Target: addiction module toxin RelE.

Target sequence: MRIYSKSTLIEFWKKNPKSEKQLRAFYSIIKNTEFKNSNEVIALFNTADVVKDGKIIFNICRNDFRLIVKFNYQKHAAFIRFIGTHKEYDKLNIESL

Starting antibody Fv, numbered sequentially along each chain: VH: QVQLVQSGAEVKKPGSSVKVSCKASGYTFKVYTIEWVRQAPGQGLEWMGIIYPPGQYTDYNQRFKGRVTITADESTSTAYMELSSLRSEDTAVYYCARLIVKNDGLEMLWGQGTLVTVSS VL: DIVMTQTPLSLSVTPGQPASISCRSSQSVQTRHGRLKLHWYLQKPGQSPQLLIYEGSNRISGVPDRFSGSGSGTDFTLKISRVEAEDVGVYYCMQSLQDPLTFGQGTKLEIK

Predicted complex (target, then binder):
Amino acid sequence: MRIYSKSTLIEFWKKNPKSEKQLRAFYSIIKNTEFKNSNEVIALFNTADVVKDGKIIFNICRNDFRLIVKFNYQKHAAFIRFIGTHKEYDKLNIESL
Amino acid sequence: QVQLVQSGAEVKKPGSSVKVSCKASGYTFKVYTIEWVRQAPGQGLEWMGIIYPPGQYTDYNQRFKGRVTITADESTSTAYMELSSLRSEDTAVYYCARLIVKNDGLEMLWGQGTLVTVSS
Amino acid sequence: DIVMTQTPLSLSVTPGQPASISCRSSQSVQTRHGRLKLHWYLQKPGQSPQLLIYEGSNRISGVPDRFSGSGSGTDFTLKISRVEAEDVGVYYCMQSLQDPLTFGQGTKLEIK
Repeated sequence: MRIYSKSTLIEFWKKNPKSEKQLRAFYSIIKNTEFKNSNEVIALFNTADVVKDGKIIFNICRNDFRLIVKFNYQKHAAFIRFIGTHKEYDKLNIESL
Repeated sequence: QVQLVQSGAEVKKPGSSVKVSCKASGYTFKVYTIEWVRQAPGQGLEWMGIIYPPGQYTDYNQRFKGRVTITADESTSTAYMELSSLRSEDTAVYYCARLIVKNDGLEMLWGQGTLVTVSS
Repeated sequence: DIVMTQTPLSLSVTPGQPASISCRSSQSVQTRHGRLKLHWYLQKPGQSPQLLIYEGSNRISGVPDRFSGSGSGTDFTLKISRVEAEDVGVYYCMQSLQDPLTFGQGTKLEIK
């Protein structure tokens, strides 16, 4: 999948260094894998939560951070919509992302 | 058909280490994730950890902190679990498992299990 | 860690009769969006565990419809409408809401 964008993740892990290893691995997996549907994503990320509009919510560093990615399987693209703490995530309206 | 084939049973002394292998066979071209679960005799299942082979990212149950190392070799489609500083309570069957997609649904593929016996 | 508690731990059932297994979690295993991260496994004698039901109620392909899962929040139930000899084994619930993934203690199902 083409993933947009690595810079969003880099900016986050510079501020949150404990996340760097997992976010690098996440980026590498998405970039190097073609997913046909959300079940293929969950097969790699078993704690992921599938929601509306092609959005999937990932746990990063156990429960510390949330990553929201919108997938377009037809266009082979993934768009990072949010990365933040679980407290910041709890305040989101995910439908607006 | 994809299968997970584990290495054979082992007998170990306390304080030593064991390394169990888990090889994917069939038409699997790369290992995405492998989880490790153990089961002591007459007991339930205990999750040990997981590996995401790209980048060799791992996550462990903190009960095993410092004693478990999970690795993968994508070229051989093989994952490894190494448990160090063995104790008698580490006697168990060790399973590898992988979540797969089959018929557009999720399925869990399990290895046959590897008995590790820790005794003086 | 999320503690999963099963009841009963042992169950002896006459063939053709129903069975019911309860699983309770120490905290909700339901996501903010209503998905249940609760699954049921069967370990038949001498075999590796096998996934029966994922996300509360979804049967895995090939699992007979006499198996059903229900529940929400912290309370979940696996039902077998008519127990058959092939259903013998140990049943486990497992949560995948957060790491570490945790299993219930298991429920051993036997035939009377």

All structures and binding effects were model predictions, so experiments could give different results.

## Trial 1

The substitutions were heavy P to R at position 54, heavy Y to Q at position 57 and light R to Y at position 35. Heavy P54 had touched target I29, heavy Y57 had contacted target K21, Q22 and A25, and light R35 had lain against target V50 and salt-bridged to D49. The combination was predicted to be strongly deleterious. No reliable pose emerged, leaving the cause open.

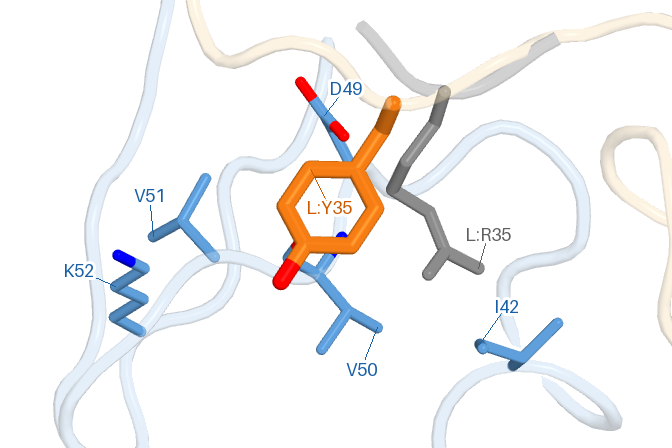
Light R to Y at position 35, with the old side chain gray, the new orange, and target residues including D49 and V50 blue. Throughout, dashed lines are the polar contacts of just the one model drawn; a bond that most other predictions lack is treated as absent in the text.

## Trial 2

The heavy chain took P to Y at position 54, I to Y at position 100 and D to G at position 104. P54 had touched target I29, I100 had no stable contact, and the D104 backbone had hydrogen-bonded to target N39. Predicted to be strongly beneficial, this variant became the working design.

Heavy Y54 reached target I29 and N32, heavy P53 also met I29, and heavy Y100 grazed target A43. Heavy G104 kept the backbone bond, which needed no side chain. Wider coverage of the target helix by the Y54 ring may have helped, though no substitution was tested alone.

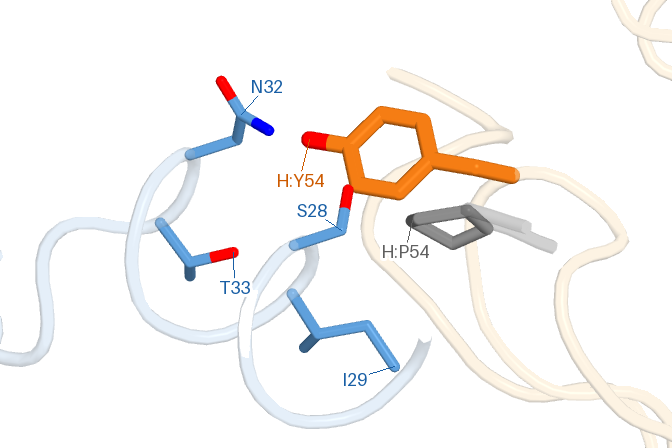
Heavy P to Y at position 54, beside target S28, I29, N32 and T33.

## Trial 3

Heavy Y to H at position 57 accompanied light R to W at position 35. The tyrosine had rested on target Q22, and the arginine on target D49 and V50. The predicted effect was strongly deleterious. The complex could not be modelled reliably, but losing a positive charge near target D49 may have contributed.

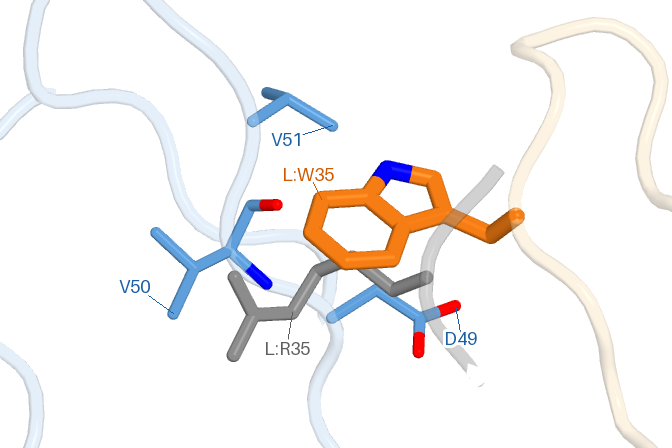
Light R to W at position 35, near target D49, V50 and V51.

## Trial 4

This trial paired heavy Y to A at position 57 with light S to R at position 96. The tyrosine had contacted target Q22, while the serine had brushed target N46 and T47. The pair was predicted to be strongly deleterious. With no trustworthy pose, lost ring packing and crowding by arginine both remained conjecture.

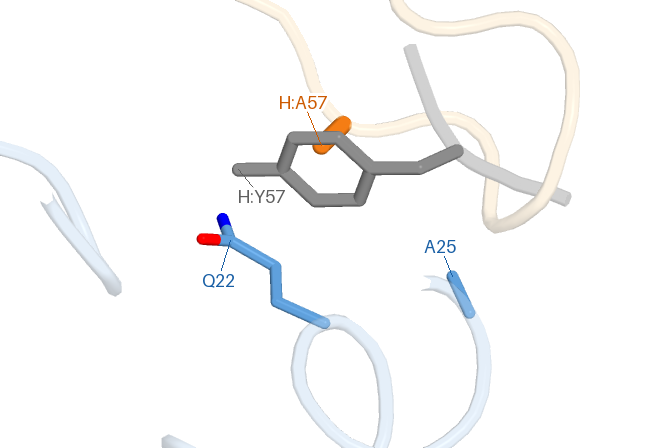
Heavy Y to A at position 57, with target Q22 and A25.

## Trial 5

Heavy Y to W at position 57 joined light R to K at position 35 and light Q to H at position 98. The old residues had touched target Q22, touched D49 and V50, and hydrogen-bonded to N63, respectively. The prediction was strongly deleterious. Heavy W57 and light K35 kept those partners, but light H98 lost its contact. Despite gains elsewhere, some heavy-chain packing on target I29, N32 and L44 disappeared, suggesting a poorer overall fit.

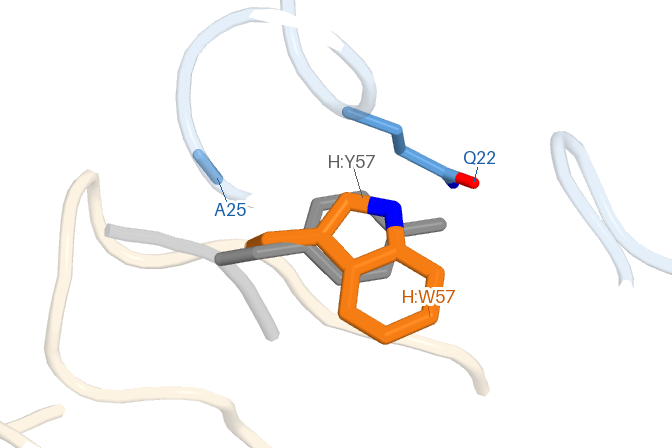
Heavy Y to W at position 57, with target Q22 and A25.

## Trial 6

The heavy chain received Y to I at position 100 and V to I at position 101. Y100 had grazed target A43, and V101 had lain against target N39 and E40. Together they were predicted to be strongly deleterious. Heavy I100 made no lasting contact, and I101 retained only target E40. Such small losses hinted that loop shape also mattered.

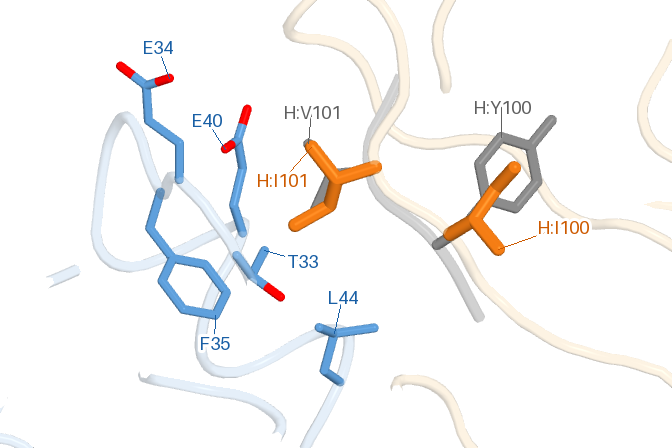
Heavy Y to I at position 100 and V to I at position 101 near target E40 and L44, with the old binder overlaid on the new pose.

## Trial 7

Heavy T to Y at position 33 and P to F at position 53 came with light R to M at position 32. The threonine had touched target L44, the proline had touched target I29, and the arginine had hydrogen-bonded to the backbone of target Y89 and L92. This set was predicted to be deleterious. Heavy Y33 gained a bond to the target A43 backbone, but heavy F53 lost contact, light M32 could not keep the arginine's bonds, and heavy E35 lost its bond to target N46. The losses probably outweighed the gain.

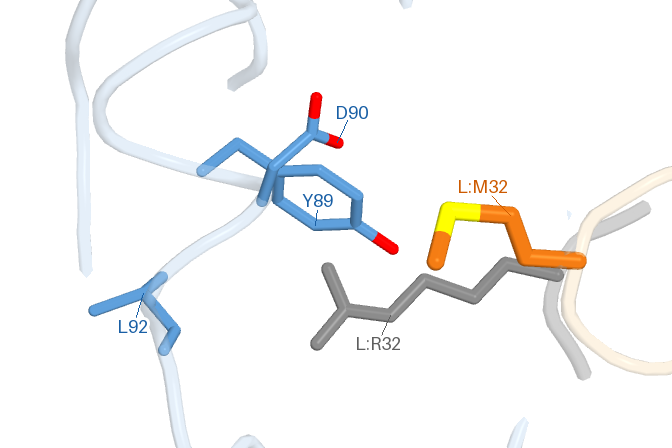
Light R to M at position 32, beside target Y89, D90 and L92.

## Trial 8

Heavy Y to E at position 54 replaced a ring lying on target I29 and N32, and light R to G at position 32 removed a side chain bonded to target Y89 and L92. A strongly deleterious effect was predicted. Heavy E54 hydrogen-bonded to target S28 and N32, but light G32 only skimmed target D49, and nearby light residues lost packing. The new bonds apparently could not compensate.

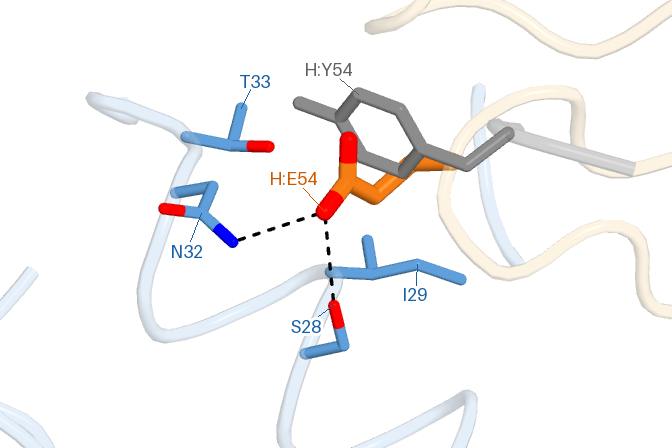
Heavy Y to E at position 54, near target S28, I29 and N32.

## Trial 9

The light chain took T to Y at position 31 and Q to S at position 98. The originals had hydrogen-bonded to target D49 and N63, respectively. The variant was predicted to be strongly deleterious. Its placement was uncertain; tyrosine may have been too bulky, or serine too short.

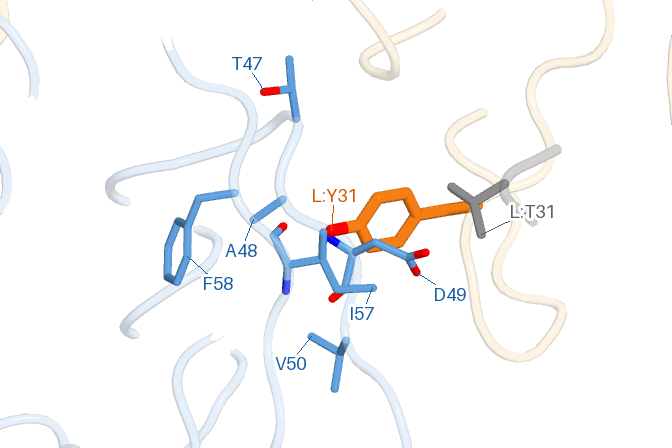
Light T to Y at position 31 near target D49 and I57, overlaid on the working design's pose.

## Trial 10

Heavy Y to F at position 54 was combined with light D to N at position 99. The tyrosine had contacted target I29 and N32, and the aspartate had lightly touched target T47 and R62. These changes were predicted to be strongly deleterious. No dependable structure showed whether the missing hydroxyl or the missing charge mattered.

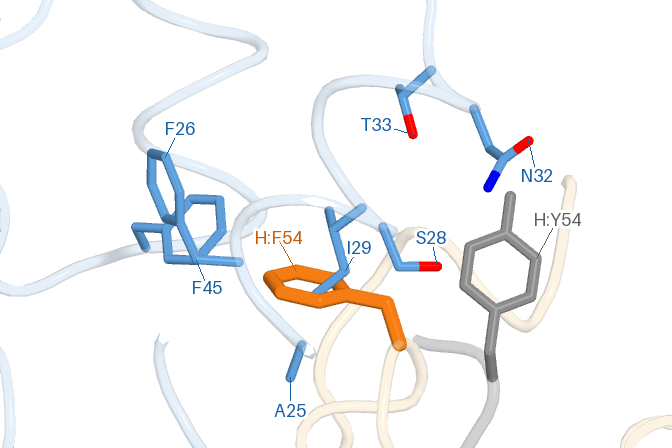
Heavy Y to F at position 54 near target I29 and N32, overlaid on the working design's pose.

## Trial 11

Heavy E to D at position 35 shortened a side chain hydrogen-bonded to target N46, while light L to I at position 101 reshaped one that had grazed target N46 and T47. The predicted outcome was strongly deleterious. Heavy D35 scarcely reached N46, and light I101 lost contact. The bond likely needed glutamate's extra length, although its effect was not isolated.

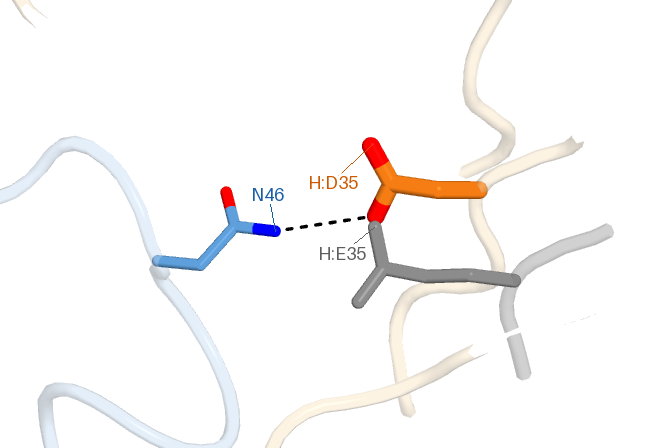
Heavy E to D at position 35, beside target N46.

## Trial 12

This trial combined heavy Y to D at position 57, heavy V to I at position 101 and light R to K at position 32. Their respective target partners had been Q22, N39 with E40, and Y89 with L92. The trio was predicted to be strongly deleterious. It gave no credible pose from which to read a cause.

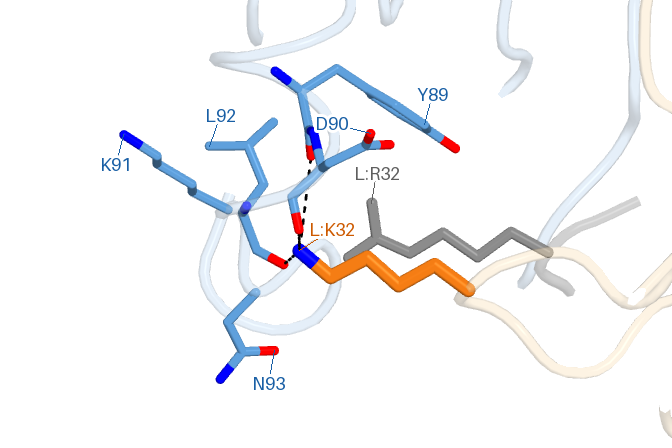
Light R to K at position 32, near target Y89, D90 and L92.

## Trial 13

Heavy Y to L at position 57 accompanied light Y to R at position 54 and light L to F at position 101. Heavy Y57 had touched target Q22, light Y54 had no regular partner, and light L101 had brushed target N46 and T47. The result was predicted to be deleterious. Heavy L57 still met Q22, but the binder shifted, gaining heavy F29 contacts while losing the heavy E35 bond to target N46 and heavy Y52 packing on target F45. That trade may explain the decline.

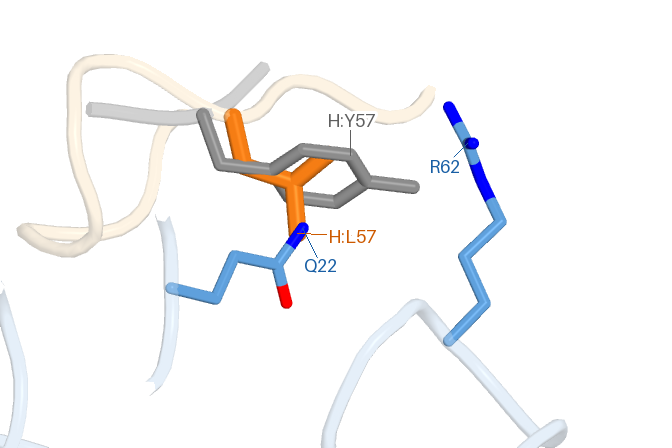
Heavy Y to L at position 57 near target Q22 and R62, with the old binder overlaid on the new pose.

## Trial 14

Heavy Y to F at position 54 was tried with light S to Y at position 96. Heavy Y54 had covered target I29 and N32, and light S96 had skimmed target N46 and T47. This pairing was predicted to be strongly deleterious. Heavy F54 kept only I29, and although light Y96 met N46, light K37 lost its contacts with N46 and T47. Either the lost hydroxyl or the added bulk could have been responsible.

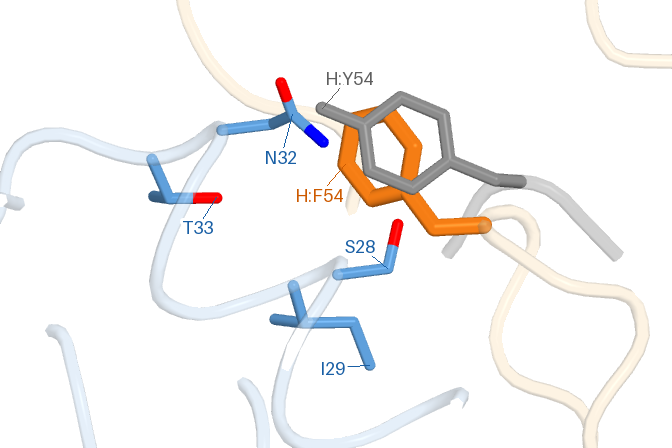
Heavy Y to F at position 54, beside target S28, I29 and N32.

## Trial 15

The substitutions were heavy E to G at position 35, heavy D to E at position 59 and light D to I at position 99. Heavy E35 had bonded to target N46, heavy D59 had salt-bridged to target R62, and light D99 had grazed target T47 and R62. Their joint effect was predicted to be strongly deleterious. No pose was convincing, perhaps because several polar contacts were disturbed at once.

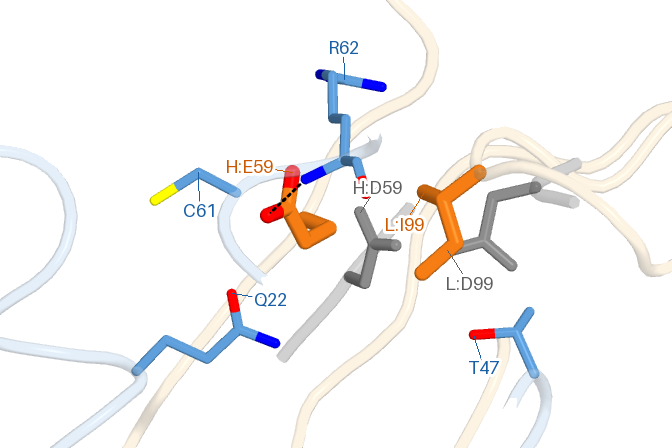
Light D to I at position 99 and heavy D to E at position 59, near target T47 and R62.

## Trial 16

Heavy E to Q at position 35 and Y to L at position 100 joined light T to Y at position 31. The old residues had bonded to target N46, brushed A43 and bonded to D49, respectively. The prediction was strongly deleterious. The pose was unresolved, as in trial 9, which shared light Y31 and possibly its crowding.

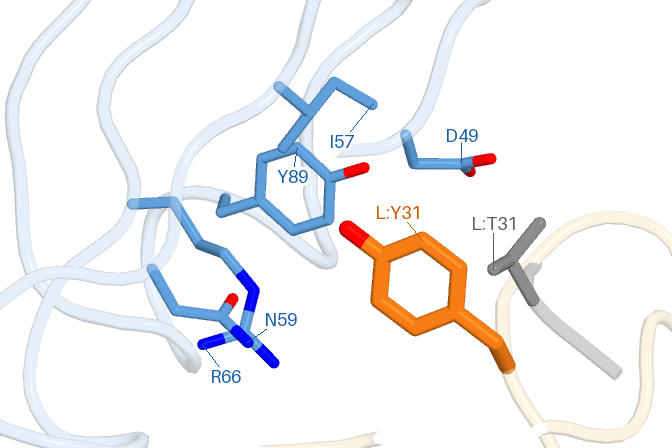
Light T to Y at position 31, near target D49, I57 and N59.

## Trial 17

The light chain received H to V at position 33 and S to E at position 96. The histidine had hydrogen-bonded to target D49 and lain against V51 and I94, while the serine had grazed target N46 and T47. The pair was predicted to be strongly deleterious. Without a reliable pose, loss of the histidine's bond and repulsion from target D49 were only possibilities.

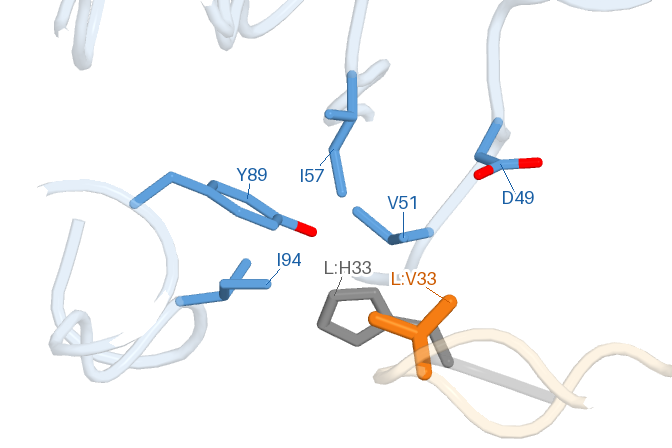
Light H to V at position 33, near target D49, V51 and I94.

## Trial 18

Heavy L to K at position 99 came with light D to Y at position 99. The leucine had rested on target A43 and N46, and the aspartate had skimmed target T47 and R62. The pair was predicted to be beneficial and entered the working design.

Both new residues hydrogen-bonded to target N46. Heavy K99 kept the A43 contact, and light Y99 lay against N46 and T47. Fuller engagement of this loop plausibly outweighed some lost packing on target I29 and N39, though neither substitution could be credited alone.

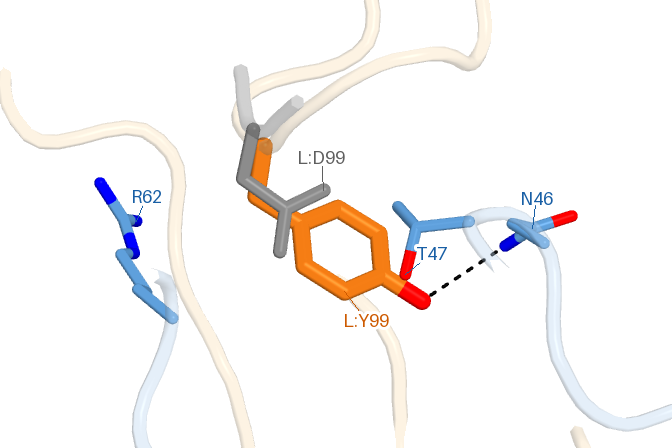
Light D to Y at position 99, beside target N46, T47 and R62.

## What the predictions favored

The best design carried the substitutions of trials 2 and 18: VH: QVQLVQSGAEVKKPGSSVKVSCKASGYTFKVYTIEWVRQAPGQGLEWMGIIYPYGQYTDYNQRFKGRVTITADESTSTAYMELSSLRSEDTAVYYCARKYVKNGGLEMLWGQGTLVTVSS VL: DIVMTQTPLSLSVTPGQPASISCRSSQSVQTRHGRLKLHWYLQKPGQSPQLLIYEGSNRISGVPDRFSGSGSGTDFTLKISRVEAEDVGVYYCMQSLQYPLTFGQGTKLEIK

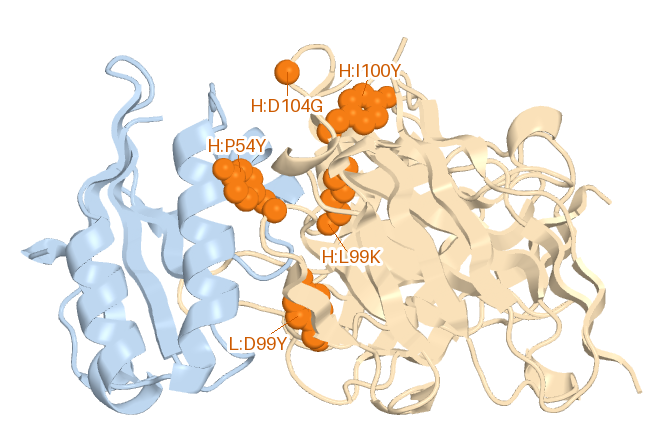
The final complex, with the target pale blue, the binder pale orange and side chains that differ from the start as orange spheres.

Together, heavy Y54, K99, Y100 and G104 and light Y99 were predicted to be strongly beneficial relative to the start, with a confidently modelled interface. Because substitutions always came in groups, preferences at single positions remained inferences.

The predictions favored surrounding target N46 with hydrogen-bonding side chains long enough to reach it: heavy E35, heavy K99 and light Y99. Tyrosines at heavy 52, 54 and 57 suited the target helix from K21 to N32, offering rings for packing and hydroxyls for polar partners. Heavy Y32, V101 and L106 supplied nonpolar surface against the target helix from N39 to L44. Polar light T31 and H33 bonded to target D49, with basic light R35 and K37 nearby, while light R32 and heavy D59 matched the charges of target D90 and R62.

The predictions disfavored combinations that replaced heavy E35, Y54 or Y57, altered heavy Y100 or V101, removed light R32, H33 or R35, or enlarged light T31 or S96. Even conservative swaps fared poorly, so the favored approach was to preserve these residues while adding contacts around target N32 and N46.